Target, phosphopantetheine binding protein: MRDQTVVDVVFEEWRSALGAEHPAEDDDFFAAGGDSQLALQMVSRIERRLDIRFPLEVLFIEGTLGSVLNACEERVSA

Starting nanobody binder, numbered sequentially: QVQLVESGGGLVQAGGSLRLSCAASGSVGSILFMGWYRQAPGKQRELVAAILDTGSIIYADSVKGRFTLSRDNAKNTVYLQMNSLKPEDTAVYYCNVIALHRYWGQGTQVTVSS

Structure prediction before any mutation:
């Protein structure tokens, strides 16, 4: 079960960064047209809204919406 | 415009070694992430090794102790030294660079025969 606060924040910021209307968890940030400037801006906004430090390498290594959700959930719980 | 030039793949017997190289050229800008992924038939692409702009190097558990990533500081080039190769290392190896965008090489085949 996903944390609904994390879902709401991450989906909103992902949609804002990429212009995606209905993102899916296996969507890849860079394959969907993202770039590193958009990545840094999105991560910064997620960090402020969730009060976490997001591991940026997750976006580089895995890069999927699901991986971002997982990383955020872990950091909110920590 | 960014181009990745990969080299060093091929056929080798188990226990052997290969050295891959990948040079990023063109209007690269600041590189945040550079390294290799691999994809075997029927499997998902997986990280092998990468270097971050912080200097940190990440290896997949399956290659730790056998593969060494190094970087030429001046040339936007990374090298993957692959020792003690196993048949399960057989895959297409893709150079990957993240600067403004994520760039992929064309892939180079590594085949390890037993």

Structures and outcomes here are computed, not measured, with each effect obtained by comparing predicted interfaces.

Problem: What happens when the binder's CDR3 loop changes I to Y at position 98, A to G at 99 and L to H at 100?

Solution: A large predicted loss. Binder I98 lay against target F30 and F60, while the A99 and L100 backbones hydrogen-bonded to target S36. The mutant cannot be placed reliably, and the start remains the running best.

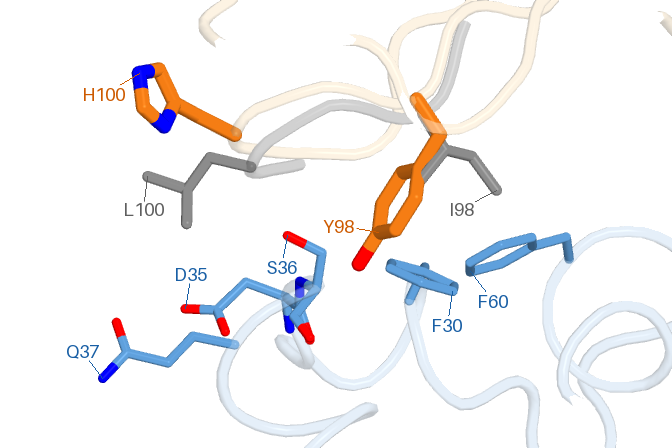
Binder Y98 and H100 (orange) overlay the old side chains (gray) on the earlier pose, with target F30, S36 and F60 (blue). These views use one predicted model apiece and draw its polar contacts as dashes; only those that persist from model to model count as bonds in the text.

Problem: What about L to N at position 32, in CDR1, with A to N at 99?

Solution: The predicted loss is large. Binder L32 touched target F60, and polar asparagine may suit that ring poorly, though no trustworthy complex emerges to show it.

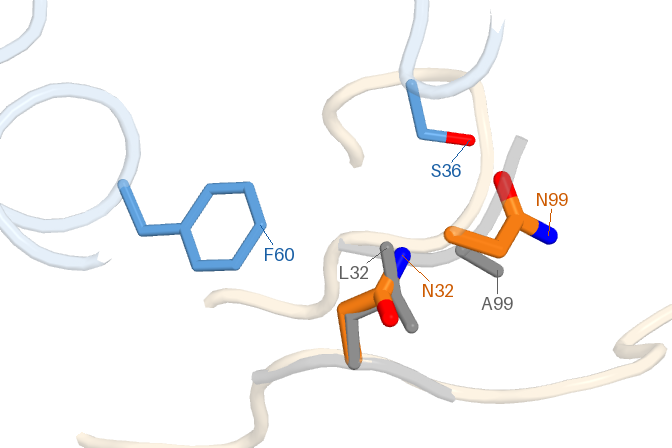
Binder N32 and N99, overlaid near target S36 and F60.

Problem: How does CDR1 take L to M at position 32 and F to W at 33?

Solution: With a large predicted loss. Both original residues met target F60, and binder F33 also met target I61. The replacements stay hydrophobic, so shape may matter, but their placement is uncertain.

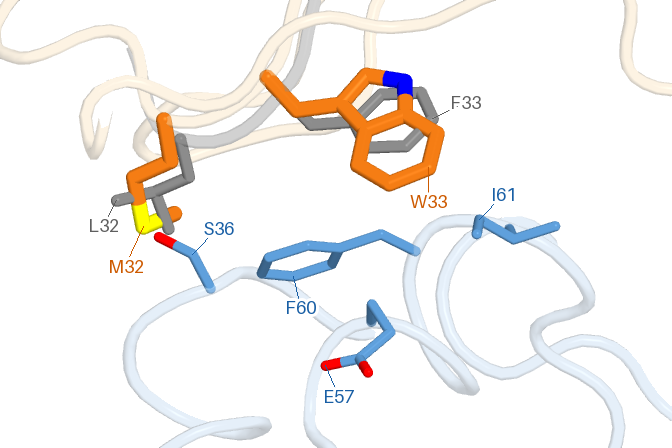
Binder M32 and W33, overlaid near target F60 and I61.

Problem: What follows from I to V at position 58, in CDR2, and R to W at 102, in CDR3?

Solution: A large predicted loss follows, with no dependable pose. Binder I58 rested on target I61, while binder R102 touched target F30 and hydrogen-bonded to the F60 backbone. Rigid tryptophan may be unable to copy arginine's flexible reach.

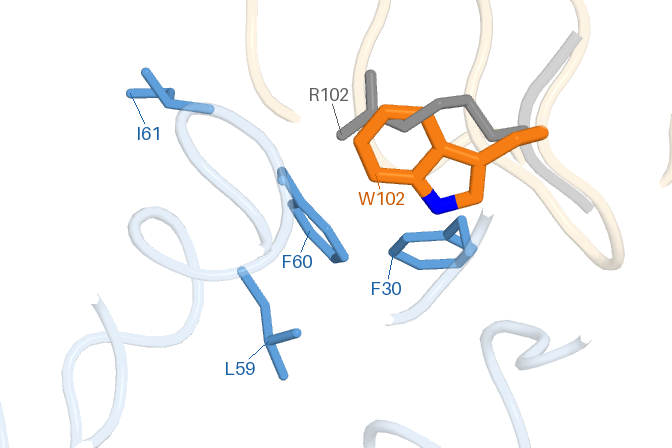
Binder W102, overlaid near target F30 and F60.

Problem: How do L to Y at position 32, I to V at 98 and R to K at 102 fare?

Solution: They bring a predicted gain, and all three enter the running best. Where leucine met only target F60, the larger Y32 also reaches target S36 and L40. The smaller V98 keeps target F60 but loses F30. Binder K102 touches both rings and preserves the hydrogen bond to target F60. The wider coverage may outweigh the loss of hydrogen bonds from binder framework residue Y37 to the target F60 and I61 backbones, though no mutation can be credited alone.

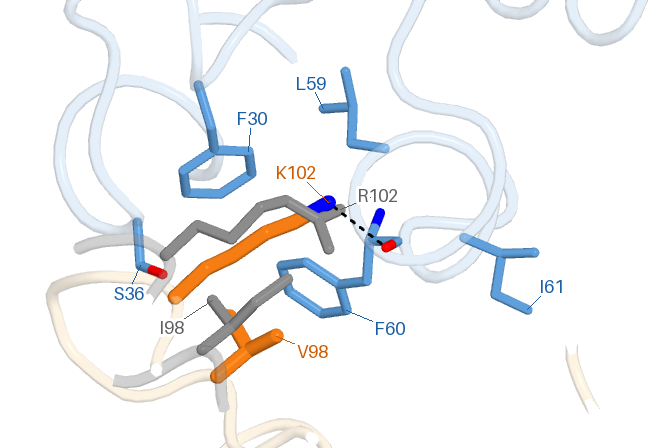
Binder mutations to K102 and V98, with target F30 and F60.

Problem: What comes of Y to L at position 32, I to F at 58 and V to T at 98?

Solution: A large predicted loss, with the new contacts unresolved. The design gives up tyrosine's reach to target S36 and L40, enlarges a residue that only grazed the target, and makes a partner of target F60 more polar. Any of these could contribute.

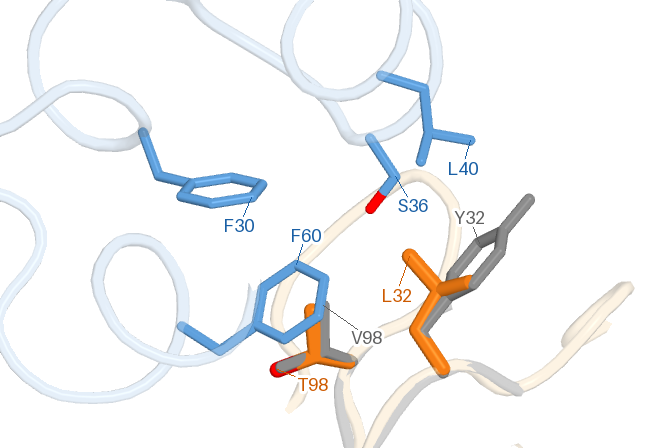
Binder L32 and T98, overlaid near target L40 and F60.

Problem: And Y to R at position 32 with H to Q at 101, in CDR3?

Solution: This pair gives a large predicted loss and no settled pose. Binder H101 only brushed target D35, so replacing the ring against target L40 and F60 with a charged chain seems the likelier cause.

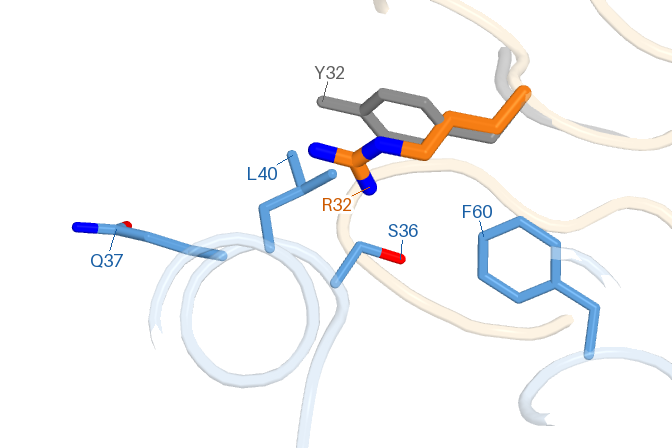
Binder R32, overlaid near target S36, L40 and F60.

Problem: What is the effect of L to R at position 52, in CDR2, and V to I at 98?

Solution: A predicted gain, making this the running best. Binder L52 simply leaned on target E57, whereas R52 forms a salt bridge with it and touches target F60. The restored I98 regains target F30. Charge pairing and fuller hydrophobic contact plausibly compensate for binder K102 losing its packing and hydrogen bond with target F60.

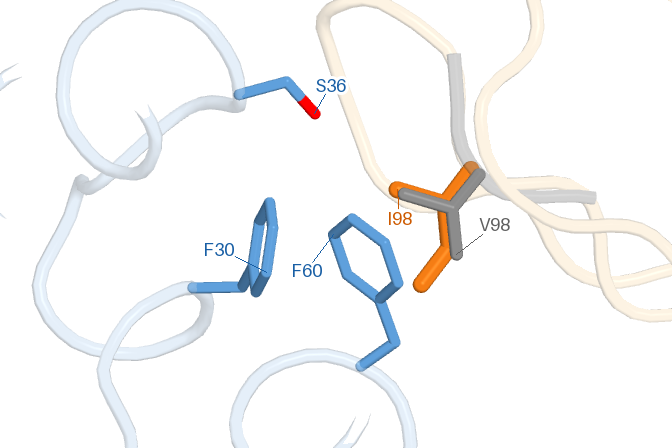
The binder mutation to I98, with target F30, S36 and F60.

Problem: What do Y to H at position 32, F to L at 33 and L to G at 100 produce?

Solution: They produce a large predicted loss and an uncertain placement. Smaller CDR1 side chains may cover target F60 less well. Glycine removes the side chain that met target D35 and could loosen the backbone that bonded to target S36.

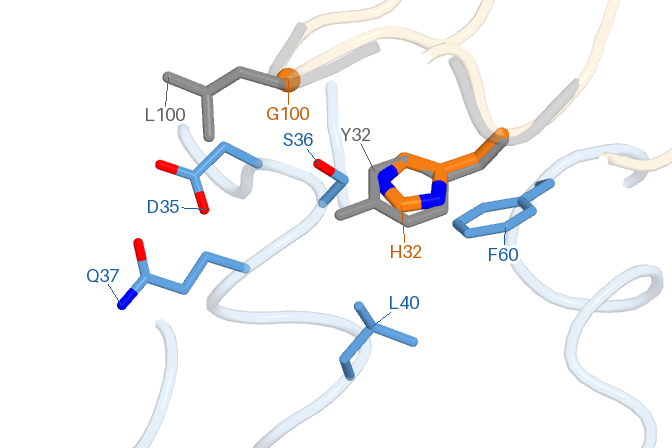
Binder mutations to G100 and H32, with target D35, S36 and F60.

Problem: How about F to Y at position 33 with I to K at 58?

Solution: The result is a large predicted loss. Tyrosine adds a hydroxyl where binder F33 met the nonpolar target F60 and I61, and lysine adds charge where binder I58 skimmed target E57 and I61. Without a reliable pose, the cause stays open.

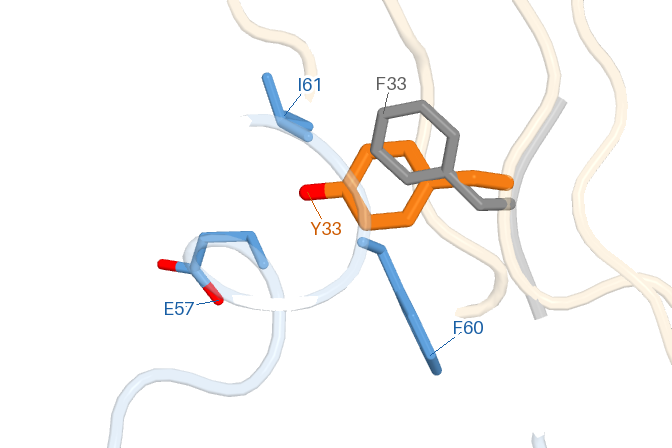
The binder mutation to Y33, with target E57, F60 and I61.

Problem: Where do F to W at position 33 and A to Y at 99 lead?

Solution: To a large predicted loss, with no convincing complex. Both add bulk, which might crowd target F60 and I61 or displace the binder backbone from target S36.

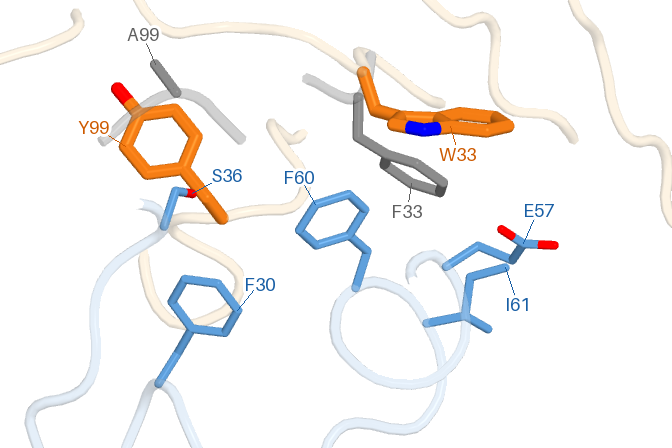
Binder Y99 and W33, overlaid near target S36, F60 and I61.

Problem: What happens with F to I at position 33 and A to H at 99?

Solution: The design takes a large predicted loss. Binder I33 keeps target F60 and I61 and adds E57, while binder H99 retains the backbone bond to target S36. Binder R52 slips off target F60 and binder I98 off target F30, but packing on target E57 grows and binder K102 recovers its hydrogen bond. These contacts do not explain so large a drop.

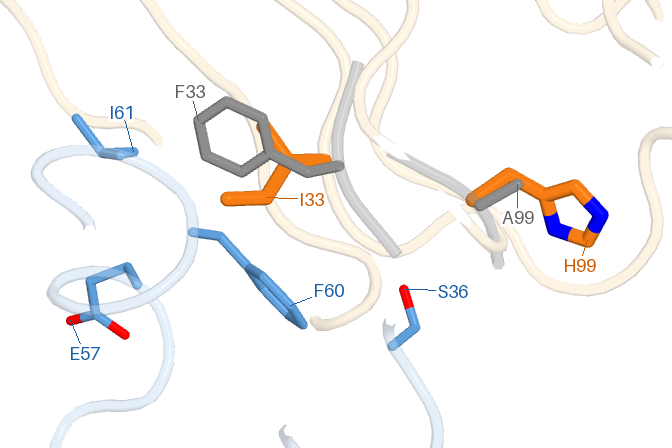
Binder mutations to I33 and H99, with target S36, E57, F60 and I61.

Problem: How does the binder respond to I to N at position 58, A to W at 99 and L to G at 100?

Solution: It shows a large predicted loss and cannot be positioned with confidence. Binder I58 was peripheral, so suspicion falls on the CDR3 pair whose backbones held target S36.

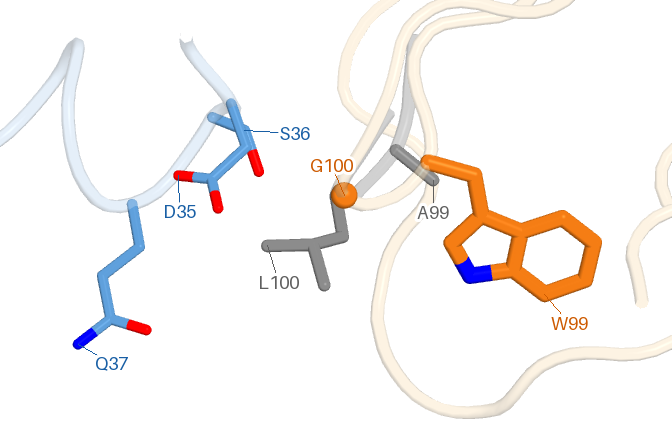
Binder mutations to G100 and W99, with target D35, S36 and Q37.

Problem: What about F to L at position 33 and A to I at 99?

Solution: Here the predicted loss is large and the pose unclear. Leucine may fit target F60 and I61 less well than phenylalanine, and branched isoleucine may disturb the backbone bond to target S36.

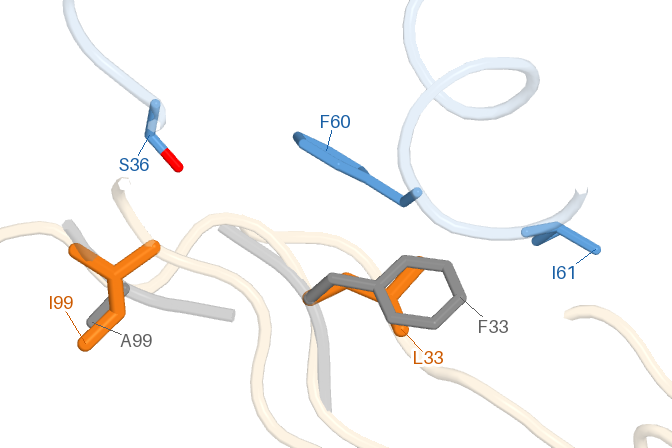
Binder L33 and I99, overlaid near target S36, F60 and I61.

Problem: What results from R to L at position 52 and I to N at 58?

Solution: A predicted loss, so the running best stands. Binder L52 still touches target E57, but the salt bridge and the contact with target F60 disappear. Binder N58, like isoleucine before it, hardly meets the target, which suggests that losing arginine matters more.

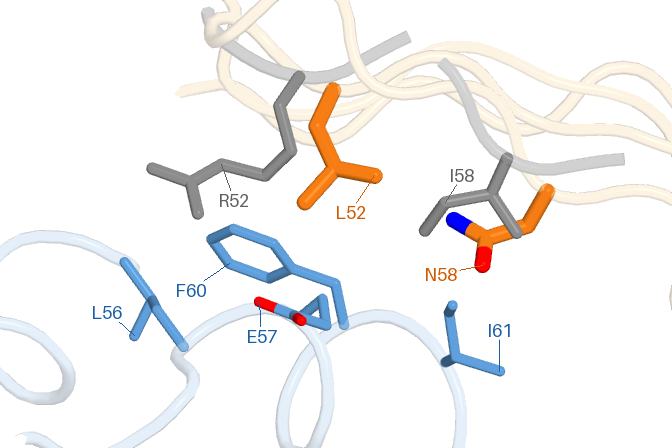
Binder mutations to L52 and N58, with target E57, F60 and I61.

Problem: How does CDR1 take S to R at position 30 and F to M at 33?

Solution: With a predicted gain, and both join the running best. Binder position 30 has no lasting target contact before or after. Binder M33 keeps target F60 and I61, and its flexibility may let neighbours settle: binder R52 and I58 now pack against target E57, and binder K102 regains its hydrogen bond, although binder I98 loses target F30. Similar shifts accompanied the I33 and H99 loss, so contacts alone do not explain the gain.

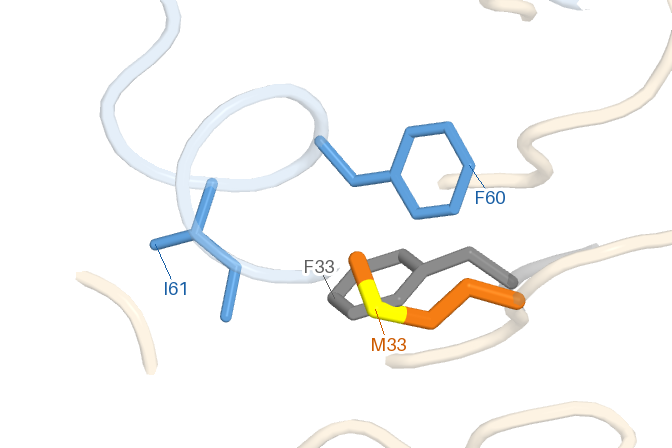
The binder mutation to M33, with target F60 and I61.

The overall best carries R30, Y32, M33, R52 and K102, for a large predicted gain over the start: QVQLVESGGGLVQAGGSLRLSCAASGSVGRIYMMGWYRQAPGKQRELVAAIRDTGSIIYADSVKGRFTLSRDNAKNTVYLQMNSLKPEDTAVYYCNVIALHKYWGQGTQVTVSS

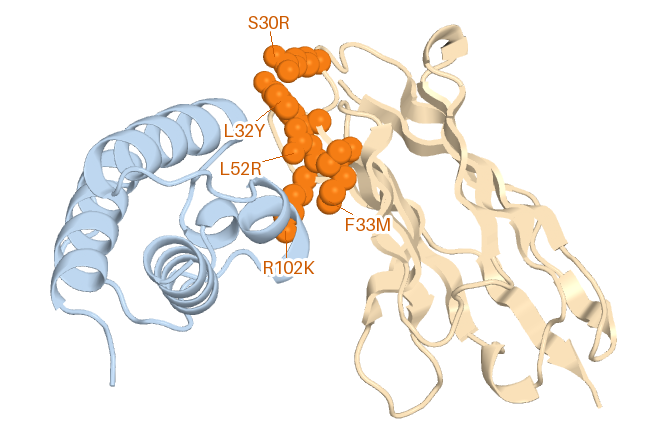
The whole final complex, with the target pale blue, the binder pale orange and side chains that differ from the start as orange spheres.

The predictions favor a binder that surrounds target F60: tyrosine at 32, also reaching target S36 and L40, flexible hydrophobic methionine at 33, and an aliphatic residue at 98. Binder M33 and framework L47 cover target I61. Long, positive side chains suit positions 52 and 102, with arginine pairing with target E57 and lysine bonding to the target F60 backbone. Small A99 and L100 are worth keeping, since their backbones hold target S36.

Designs with predicted losses carry N, R or H at binder position 32, W, Y, L or I at 33, W at 102, or replacements at 58, 99 or 100, among other changes. These are best avoided, although each appears only alongside other mutations, so individual blame remains an inference.